# Substitutions in an antibody Fv modelled against an EthD family reductase

The starting design is an antibody Fv that sits against an EthD family reductase from Alphaproteobacteria, touching mainly helices and reaching a few strand residues.

Target sequence: MARMVIIYRKPADVEAFERHYFETHVPLVRKIPGFRKYEISRGPVAVLAGSPDVHLVATVYFDDFEAMKRGFASPEGQAAGADRRIYAPDDSGVQIFAFDDHAV

Starting design: VH: EVQLVQSGAEVKKPGSSVKVSCKASGYTFSTSEISWVRQAPGQGLEWMGVIQIFFDATNYAQKFQGRVTITADESTSTAYMELSSLRSEDTAVYYCARLKRQGSLYLDYWGQGTLVTVSS VL: NFMLTQPHSVSESPGKTVTISCTRSSGSINIYGVQWYQQRPGSAPTTVIYEGKKRFSGVPDRFSGSIDSSSNSASLTISGLKTEDEADYYCQSDNGPPITLVFGGGTKLTVL

Predicted starting complex, target first:
């Protein structure tokens, strides 16, 4: 299984971020073909080590890397990716990771 | 020291195709985006299309849809632009440039350009 | 689909100030932003301004950018003009999704 993990730092306007994210962005992500699961952090994020200032952690799961690449290359995936400029326009306020799962 | 180095000038006949290469160095190619822009003699800049290399996702300007193909080879850190069914009005300098996302979409580093001449 | 409109040419004397306009035909210029590129004869373009007003690395502070929301336009301002500033200047903005870049028609700056 493959994942995309998105880490958002605290936005300048938390209420505007929350409103747009849940009302617009989440529905767009749910249209991406081939995703299996979409999860978000609930409430405040505790930073136990490392850099502080994490507002929301999102994870989108796919069967594998090929499924993830197809999903994000689709019109729906491109629309979801482009939507981020509206609620998180500062690139320094977001980190995005993509990786395969490896059971140990 | 980001560098984009393009293939040399080409002379083509009408109806043929051309494939221009753009070799990248000094940064992580696989997670980057490359745009292609052309400039006919004495004319302005014209955007042709883009590739998001990680997703193998392309988008082309409507004017070039059906004639342009943009690809990338991660093993050689090289992007390609192929333009088919060439006509005399396709005579131009063709540039590759790295696309950056930082609030807006902009081109930060440019290749040196490749002159393509289409003549009978 | 949108257009960016620039004047065809501008001229001014060394040491003076010039402003080049760029008007976006549809969609808010504040939302999409504007970039400016300089192209000297026989050379590839180089990036001058991005996100309306941010100077690219190595660009002198006599180059500045601004946005006027009421006219849906951007401006590139060059103060203390030097002869080496003689070039073509292009504005650029975008649409999305999908990603689409659009250039203005270009402005030839002559320094007399």
């Amino acid at each position: 299984m493959a994942r995309m993990v998105i880490i958002y730092r605290k936005p300048a306007d938390v209420e505007a971020f929350e409103r747009h994210y849940f009302e617009t962005h989440v529905p767009l992500v749910r249209k991406i073909p081939g995703f299996r699961k979409y999860e978000i952090s609930r409430g405040p994020v505790a930073v136990l080590a490392g850099s502080p200032d994490v507002h929301l952690v999102a994870t989108v799961y796919f069967d594998d890397f090929e499924a993830m690449k197809r999903g994000f290359a689709s019109p729906e995936g491109q629309a979801a990716g482009a939507d981020r400029r509206i609620y998180a326009p500062d690139d320094s306020g977001v980190q995005i990771f993509a990786f395969d799962d490896h059971a140990v | 020291e980001v560098q984009l180095v393009q293939s040399g000038a080409e002379v083509k006949k009408p109806g043929s195709s051309v494939k221009v290469s753009c070799k990248a160095s000094g940064y992580t190619f696989s997670t980057s985006e490359i745009s292609w822009v052309r400039q006919a003699p004495g004319q302005g800049l014209e955007w042709m299309g883009v590739i998001q290399i990680f997703f193998d996702a392309t988008n082309y300007a409507q004017k070039f849809q059906g004639r342009v193909t943009i690809t990338a080879d991660e093993s050689t850190s090289t992007a390609y632009m192929e333009l088919s069914s060439l006509r005399s009005e396709d005579t131009a300098v063709y540039y590759c440039a790295r696309l950056k996302r930082q609030g807006s979409l902009y081109l930060d580093y440019w290749g040196q350009g490749t002159l393509v001449t289409v003549s009978s | 689909n949108f257009m960016l409109t620039q004047p065809h040419s501008v001229s001014e004397s060394p040491g003076k100030t010039v402003t080049i306009s760029c008007t976006r035909s549809s969609g808010s210029i504040n939302i999409y932003g504007v970039q400016w590129y300089q192209q000297r004869p026989g050379s590839a373009p180089t990036t001058v301004i991005y996100e309306g007003k941010k100077r690219f690395s190595g660009v002198p502070d006599r180059f500045s950018g601004s946005i006027d929301s009421s006219s849906n336009s951007a401006s590139l301002t060059i103060s203390g003009l030097k002869t080496e500033d003689e070039a073509d200047y292009y504005c650029q903005s975008d649409n999305g999704p999908p990603i689409t870049l659009v250039f203005g028609g270009g402005t030839k700056l002559t320094v007399l």

Binder residues carry H: for the heavy chain or L: for the light chain, and residues without a prefix belong to the target. Numbering is sequential along each chain.

In CDR-H2, H:Phe54 lies against Phe65, Lys69 and Ala98, while H:Phe55 meets Met4, Lys69 and Phe72. Nearby, H:Ala57 touches Ala73 and H:Gln52 hydrogen-bonds to Gln78. CDR-H3 adds a backbone hydrogen bond from H:Gln102 to Asp91. In CDR-L3, L:Asp94 forms a salt bridge with Arg85, and L:Pro97 rests on Ala79 and Ala82.

All structures here are computed, and every reported effect rests on a prediction about the interface, with nothing measured. Each mutant is built from and compared with the reference, the best design up to that point.

## H:Phe55→His and L:Ile31→Phe

With histidine in CDR-H2 and phenylalanine in CDR-L1, the mutant is predicted to bind far worse. It has no reliable pose, so its contacts cannot be read. Histidine is smaller and more polar than phenylalanine and probably suits Met4 and Phe72 poorly. L:Ile31 only grazes Arg85, though its replacement may contribute too.

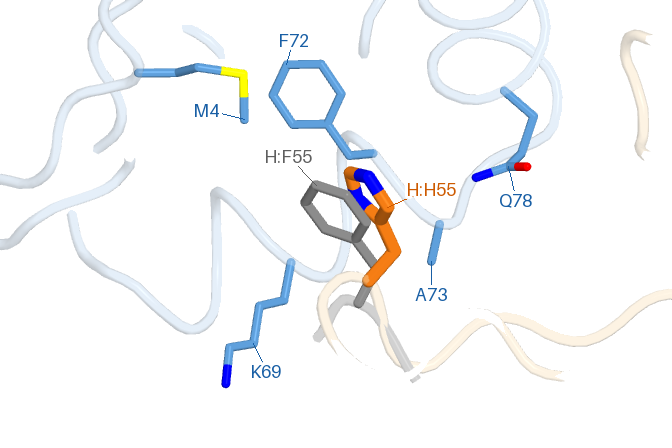
H:Phe55→His, overlaid on the reference pose, with the old side chain gray, the new one orange, and target Met4, Lys69, Phe72, Ala73 and Gln78 blue. Each close-up shows one of several predicted models, with close polar atoms joined by dashes; the text counts only contacts that most of the models share.

## L:Gly33→Gln and L:Thr100→Asp

Adding glutamine and aspartate to the light chain is predicted to be advantageous. Neither position holds a steady target contact before or after, so the contacts do not explain the gain. Both substitutions pass into the new reference.

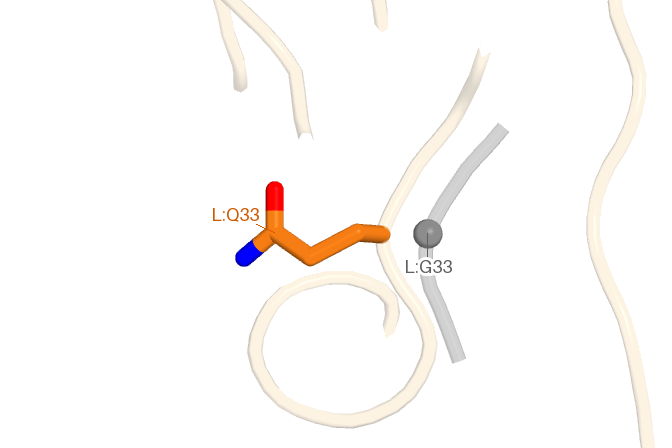
L:Gly33→Gln, with no target residue near enough to draw.

## L:Tyr32→Asp and L:Pro97→Trp

Aspartate in CDR-L1 with tryptophan in CDR-L3 is predicted to be tolerated, leaving modelled binding about the same. The tryptophan keeps proline's contacts with Ala79 and Ala82 and extends to Gln78, which also gains a hydrogen bond from H:Asn59. The aspartate loses tyrosine's faint touch on Arg85. Extra contact brings no net benefit here, and neither substitution is kept.

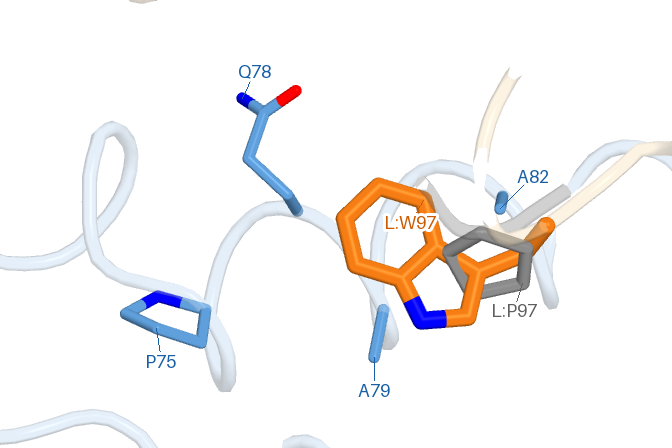
L:Pro97→Trp beside target Pro75, Gln78, Ala79 and Ala82.

## H:Phe54→Tyr and H:Arg101→Lys

These exchanges, to tyrosine and lysine, are predicted to be severely damaging, and the Fv can no longer be placed with confidence. H:Arg101 only brushes Arg84 and Asp91, so suspicion falls on the ring against Phe65, Lys69 and Ala98. Tyrosine adds a hydroxyl that may be costly to bury there without a hydrogen-bond partner.

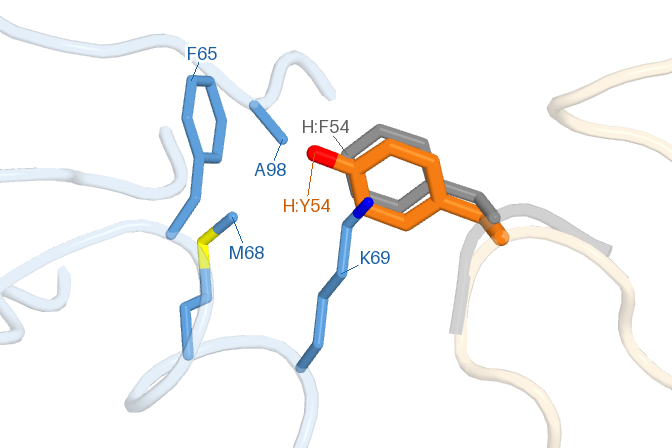
H:Phe54→Tyr among target Phe65, Met68, Lys69 and Ala98.

## H:Phe55→Asp and L:Asp94→Tyr

The mutant with aspartate in CDR-H2 and tyrosine in CDR-L3 is predicted to bind much worse, and its pose is uncertain. Either substitution could be responsible. One puts a carboxylate where a ring meets the nonpolar Met4 and Phe72, and the other removes the charge that pairs with Arg85.

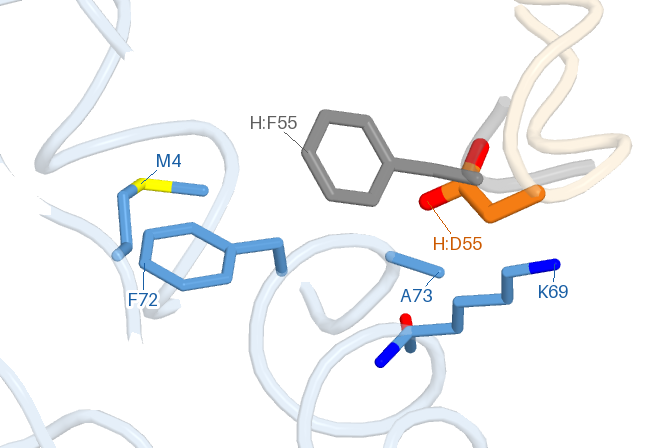
H:Phe55→Asp, overlaid on the reference pose, with target Met4, Lys69, Phe72 and Ala73.

## H:Phe54→Leu and H:Gly103→Ser

Leucine in CDR-H2 with serine in CDR-H3 is predicted to be damaging. Leucine still touches Phe65 but loses Lys69 and Ala98, suggesting that a hydrophobic side chain also needs the ring's reach. In the reference, H:Gly103 and Pro89 share a backbone-to-backbone hydrogen bond. Serine instead bonds to the Pro89 backbone through its side chain and lies against that residue. L:Glu51 also comes near the like-charged Asp91, another possible cost.

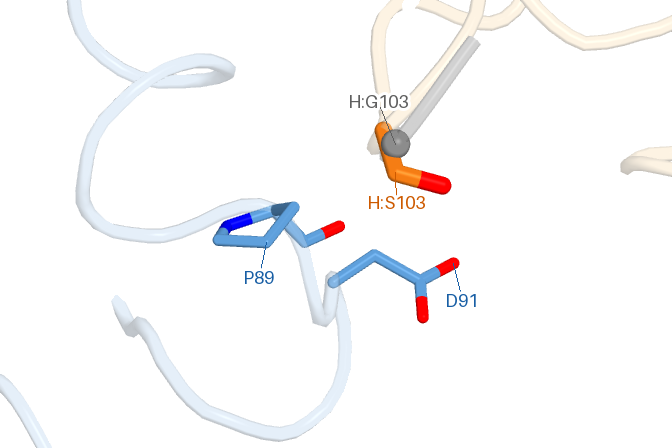
H:Gly103→Ser next to target Pro89 and Asp91.

## H:Phe54→Asp and H:Gly103→Val

With aspartate and valine at the same positions, the Fv is predicted to bind far worse. No dependable pose emerges. Aspartate offers charge where Phe65 and Ala98 present nonpolar surface, while branched valine may hinder the close backbone approach that glycine makes to Pro89.

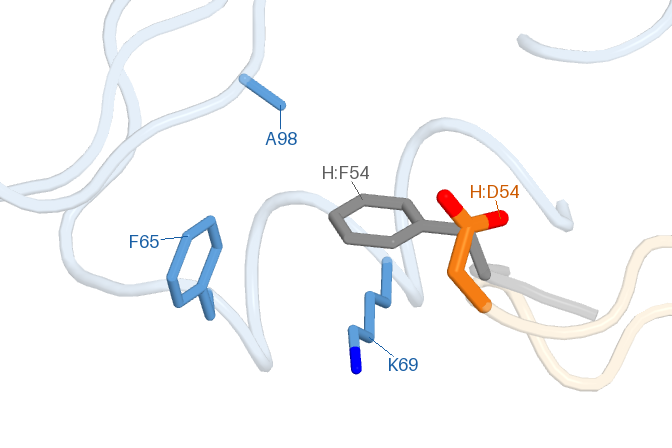
H:Phe54→Asp, overlaid on the reference pose, with target Phe65, Lys69 and Ala98.

## H:Gln52→Leu and H:Arg101→Asn

This leucine and asparagine mutant is predicted to bind worse. Leucine cannot reproduce glutamine's hydrogen bond to Gln78 and makes no lasting contact, while asparagine retains only a slight touch on Arg84. H:Asn59 picks up a bond to Gln78 and H:Phe54 reaches Met68, but these apparently do not compensate. The missing glutamine amide is a plausible cause.

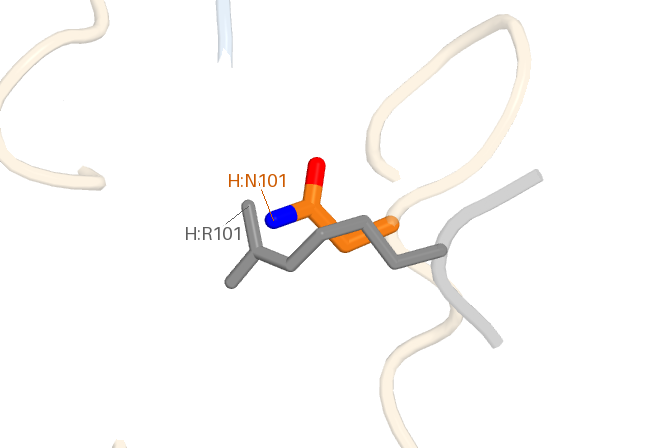
H:Arg101→Asn, with no target residue near enough to draw.

## H:Gly103→Ile and H:Leu105→Trp

Placing isoleucine and tryptophan in CDR-H3 is predicted to be highly damaging, and leaves no trustworthy pose. In the reference, the glycine bonds to the Pro89 backbone and the leucine skims Arg85. Both replacements add bulk, which may stop the loop from settling against this surface.

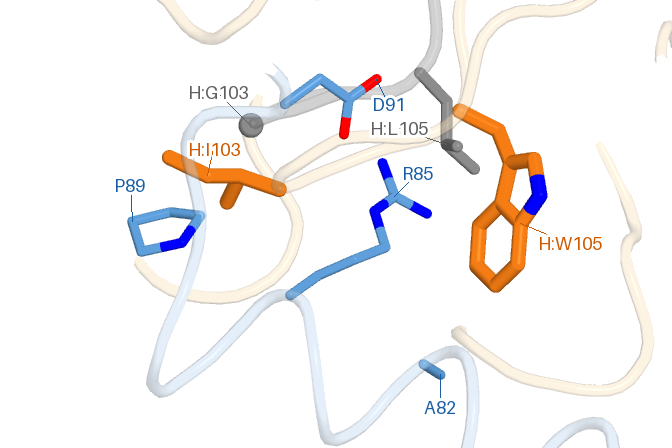
H:Gly103→Ile and H:Leu105→Trp with target Ala82, Arg85, Pro89 and Asp91.

## H:Phe55→Thr and L:Tyr32→Trp

With threonine in CDR-H2 and tryptophan in CDR-L1, the design is predicted to bind far worse, and its placement is unresolved. Threonine is probably too short and polar to cover Met4, Lys69 and Phe72 as the ring does. L:Tyr32 has only marginal contact with Arg85, although a larger ring there could also interfere.

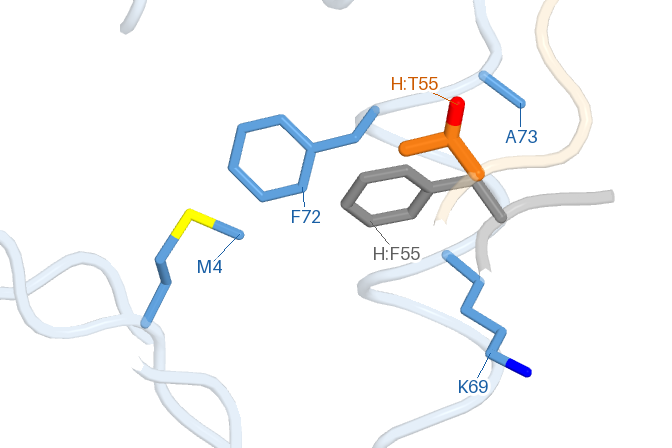
H:Phe55→Thr facing target Met4, Lys69, Phe72 and Ala73.

## H:Arg101→Ile and H:Gln102→Trp

Adjacent isoleucine and tryptophan in CDR-H3 are predicted to be damaging. Where glutamine engages Asp91, tryptophan lies against Arg84 and Ile96 and bonds through its backbone to Arg84, which the isoleucine scarcely reaches. The bond between H:Gly103 and Pro89 disappears.

The light chain gains packing from L:Tyr32 to Arg85 and a salt bridge from L:Lys54 to Asp90, but L:Glu51 also approaches that acidic residue. In this combination, the rearrangement seems to cost more than it returns.

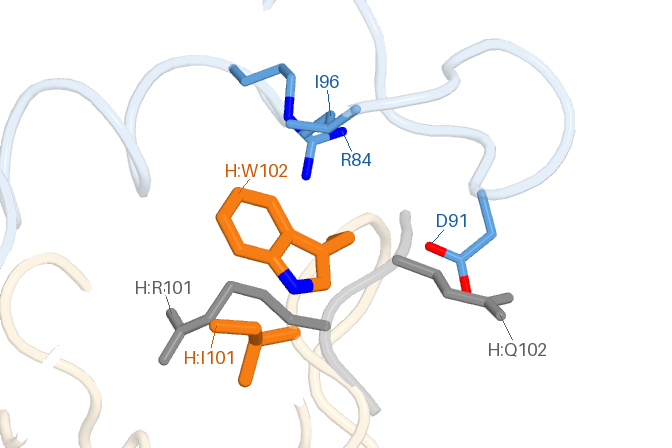
H:Gln102→Trp and H:Arg101→Ile, with the reference overlaid on the new pose, near target Arg84, Asp91 and Ile96.

## H:Phe55→Trp and L:Ile99→Arg

Tryptophan in CDR-H2 with arginine in CDR-L3 is predicted to be strongly damaging. The larger ring keeps Met4, Lys69 and Phe72 and adds Met68, but H:Phe54 loses Lys69, perhaps because its neighbour crowds it. Where isoleucine only brushes Gln78, arginine brings a charge loosely against Gln78, Gly81 and Ala82, none of which can balance it. Either substitution may account for the loss.

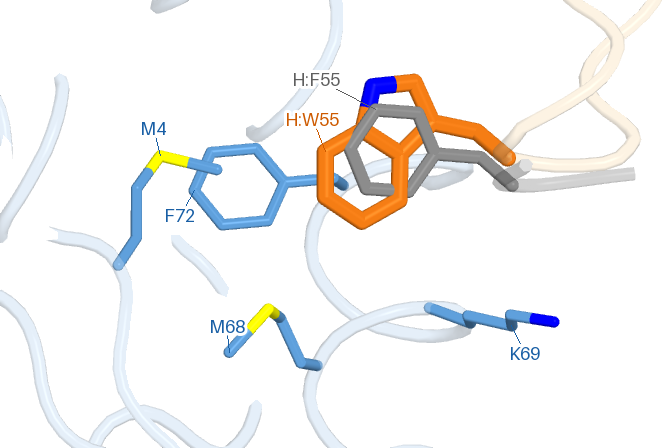
H:Phe55→Trp among target Met4, Met68, Lys69 and Phe72.

## H:Leu105→Val and L:Ile99→Leu

The mutant with valine in CDR-H3 and leucine in CDR-L3 is predicted to bind better. Valine preserves the light touch on Arg85, L:Leu99 gives up the faint contact with Gln78, and L:Glu51 comes near the like-charged Asp91. These contacts offer no clear explanation. Both substitutions join the reference.

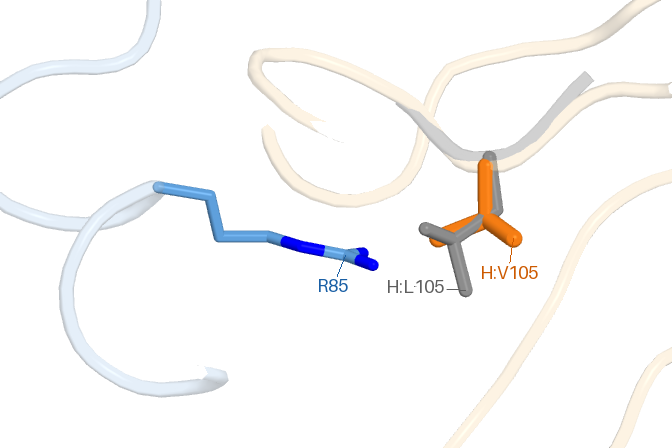
H:Leu105→Val beside target Arg85.

## H:Arg101→Tyr and H:Gly103→Gln

With tyrosine and glutamine in CDR-H3, the Fv is predicted to bind much worse. The arginine has no stable contact in this reference, whereas tyrosine leans on Arg85. Glutamine touches Pro89 but lacks glycine's backbone bond. Elsewhere, H:Gln52 loses its bond to Gln78 and H:Gln102 its packing against Asp91. As with the other replacements of H:Gly103, an added side chain may disturb how the loop sits.

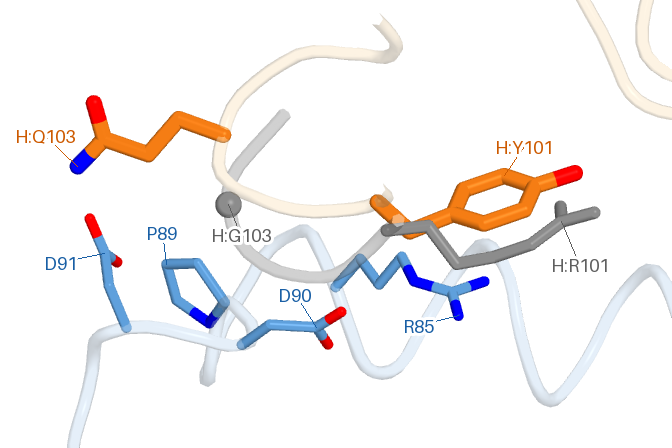
H:Gly103→Gln and H:Arg101→Tyr with target Arg85, Pro89, Asp90 and Asp91.

## H:Arg101→Ser, H:Gln102→Trp and L:Ile29→Ser

Serine and tryptophan in CDR-H3, together with serine in CDR-L1, are predicted to be advantageous, and all three enter the reference. The pose shifts. The outgoing glutamine bonds to Arg84 and the Ala88 backbone and rests on Asp91. Tryptophan instead reaches Met4, Phe72, Gly81 and Ile96, joining the nonpolar patch used by H:Phe55.

H:Ser101 lightly touches Asp91, and new hydrogen bonds link H:Ser104 to Asp91 and L:Gln33 to the Pro89 backbone, although L:Glu51 nears Asp90. L:Ser29, like the isoleucine, has no steady contact.

The same tryptophan sits differently in the earlier mutant with H:Ile101. A smaller neighbour may let it reach this patch, but the designs differ at other positions too.

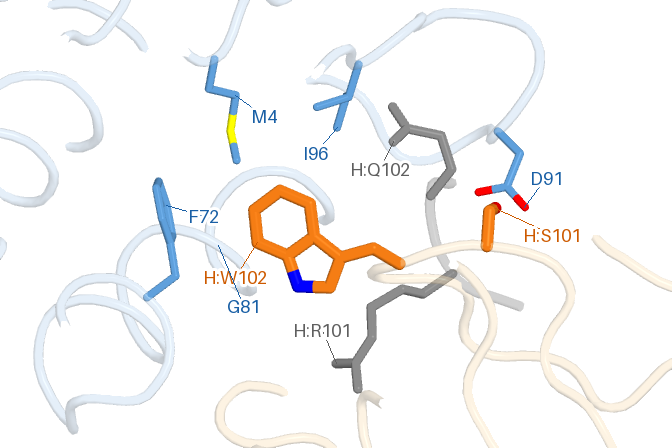
H:Gln102→Trp and H:Arg101→Ser, with the previous reference overlaid on the new pose, near target Met4, Phe72, Gly81, Asp91 and Ile96.

## H:Asn59→Tyr and H:Ser101→Gly

This tyrosine and glycine mutant is predicted to bind worse. Tyrosine keeps asparagine's hydrogen bond to Gln78, packs against that residue and adds a bond to the Ala73 backbone. However, H:Phe54 loses Lys69, and glycine drops serine's slight contact with Asp91. The added ring may displace CDR-H2, or glycine may loosen CDR-H3.

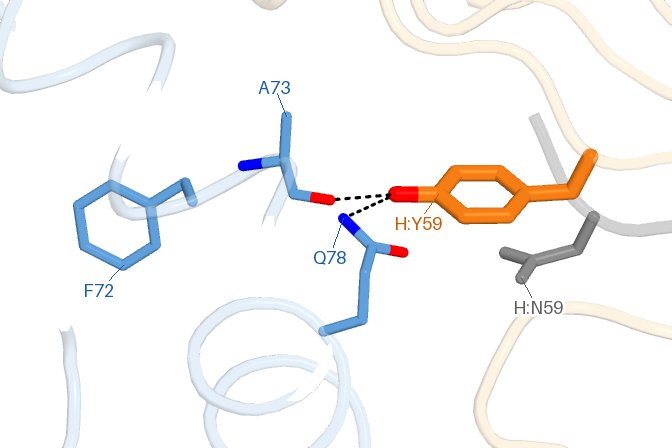
H:Asn59→Tyr beside target Phe72, Ala73 and Gln78.

## H:Trp102→Met and L:Lys54→Asp

Methionine in CDR-H3 with aspartate in CDR-L2 is predicted to be damaging. Although hydrophobic, methionine leaves Met4, Phe72, Gly81 and Ile96 and merely grazes Arg84, suggesting that the patch suits a broad ring. The aspartate loses lysine's weak contacts with Asp90 and Ser92, and reversing the charge near an acidic surface may add to the cost.

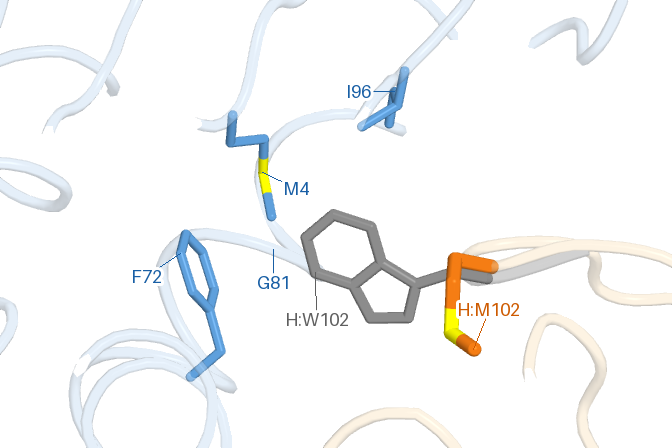
H:Trp102→Met with target Met4, Phe72, Gly81 and Ile96.

## H:Gln52→Ser and L:Ser29→Ile

With serine in CDR-H2 and isoleucine restored in CDR-L1, the mutant is predicted to bind worse. Serine is polar but apparently too short to keep the bond to Gln78, which leucine also loses. L:Ile29 makes no steady contact, just as the serine makes none. Elsewhere, L:Gln33 loses its bond to Pro89 while L:Lys54 gains a salt bridge with Asp90, so the cause may extend beyond CDR-H2.

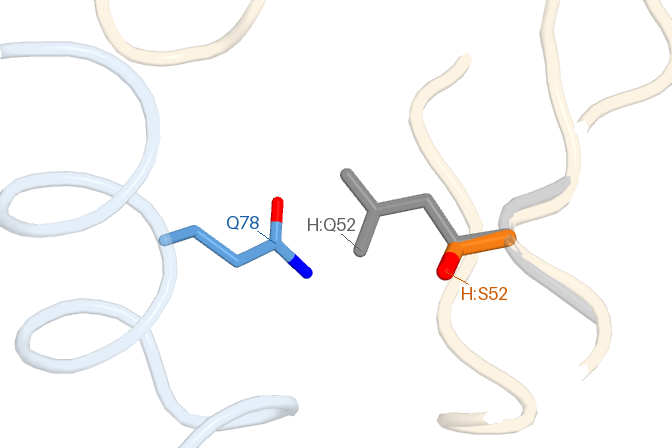
H:Gln52→Ser opposite target Gln78.

## The final design

The best design overall is the reference carrying H:Arg101→Ser, H:Gln102→Trp, H:Leu105→Val, L:Ile29→Ser, L:Gly33→Gln, L:Ile99→Leu and L:Thr100→Asp. It is predicted to bind far better than the starting design, and its interface is modelled with confidence.

Final design: VH: EVQLVQSGAEVKKPGSSVKVSCKASGYTFSTSEISWVRQAPGQGLEWMGVIQIFFDATNYAQKFQGRVTITADESTSTAYMELSSLRSEDTAVYYCARLKSWGSVYLDYWGQGTLVTVSS VL: NFMLTQPHSVSESPGKTVTISCTRSSGSSNIYQVQWYQQRPGSAPTTVIYEGKKRFSGVPDRFSGSIDSSSNSASLTISGLKTEDEADYYCQSDNGPPLDLVFGGGTKLTVL

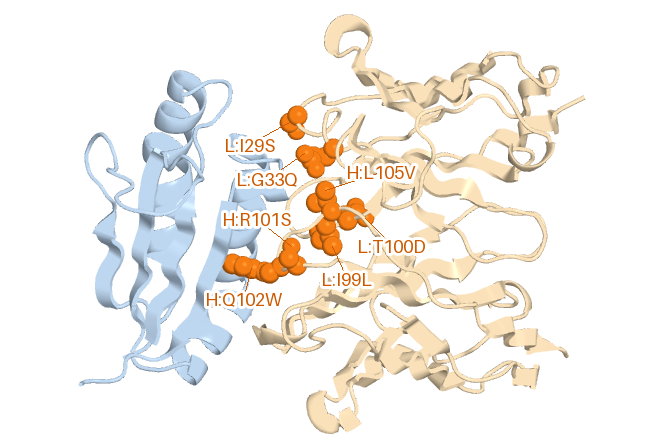
The whole final complex, with the target pale blue, the binder pale orange and side chains that differ from the start as orange spheres.

## What this target wants from a binder

The predictions favor an aromatic core: H:Phe54 against Phe65, Lys69 and Ala98, H:Phe55 against Met4, Lys69 and Phe72, and H:Trp102 against Met4, Phe72, Gly81 and Ile96. The tryptophan's value appears to depend on its setting, which here includes the small H:Ser101. Compact nonpolar residues flank the core, with H:Ala57 on Ala73, H:Val105 on Arg85 and L:Pro97 on Ala82.

Around it, they favor polar groups with suitable reach. H:Gln52 and H:Asn59 bond to Gln78, H:Ser104 to Asp91, and L:Gln33 to the Pro89 backbone. H:Gly103, whose backbone bonds to Arg85 in the final pose, seems best left without a side chain.

The predictions argue against replacing either phenylalanine, even with another aromatic residue, and against removing the H:Gln52 amide. More negative charge near Asp90 and Asp91 also calls for caution, although L:Glu51 is accommodated there and bonds to the Asp91 backbone. Because every mutant combines substitutions, these preferences remain inferences, best supported at H:Phe54, H:Phe55 and H:Gly103, where several different replacements point the same way.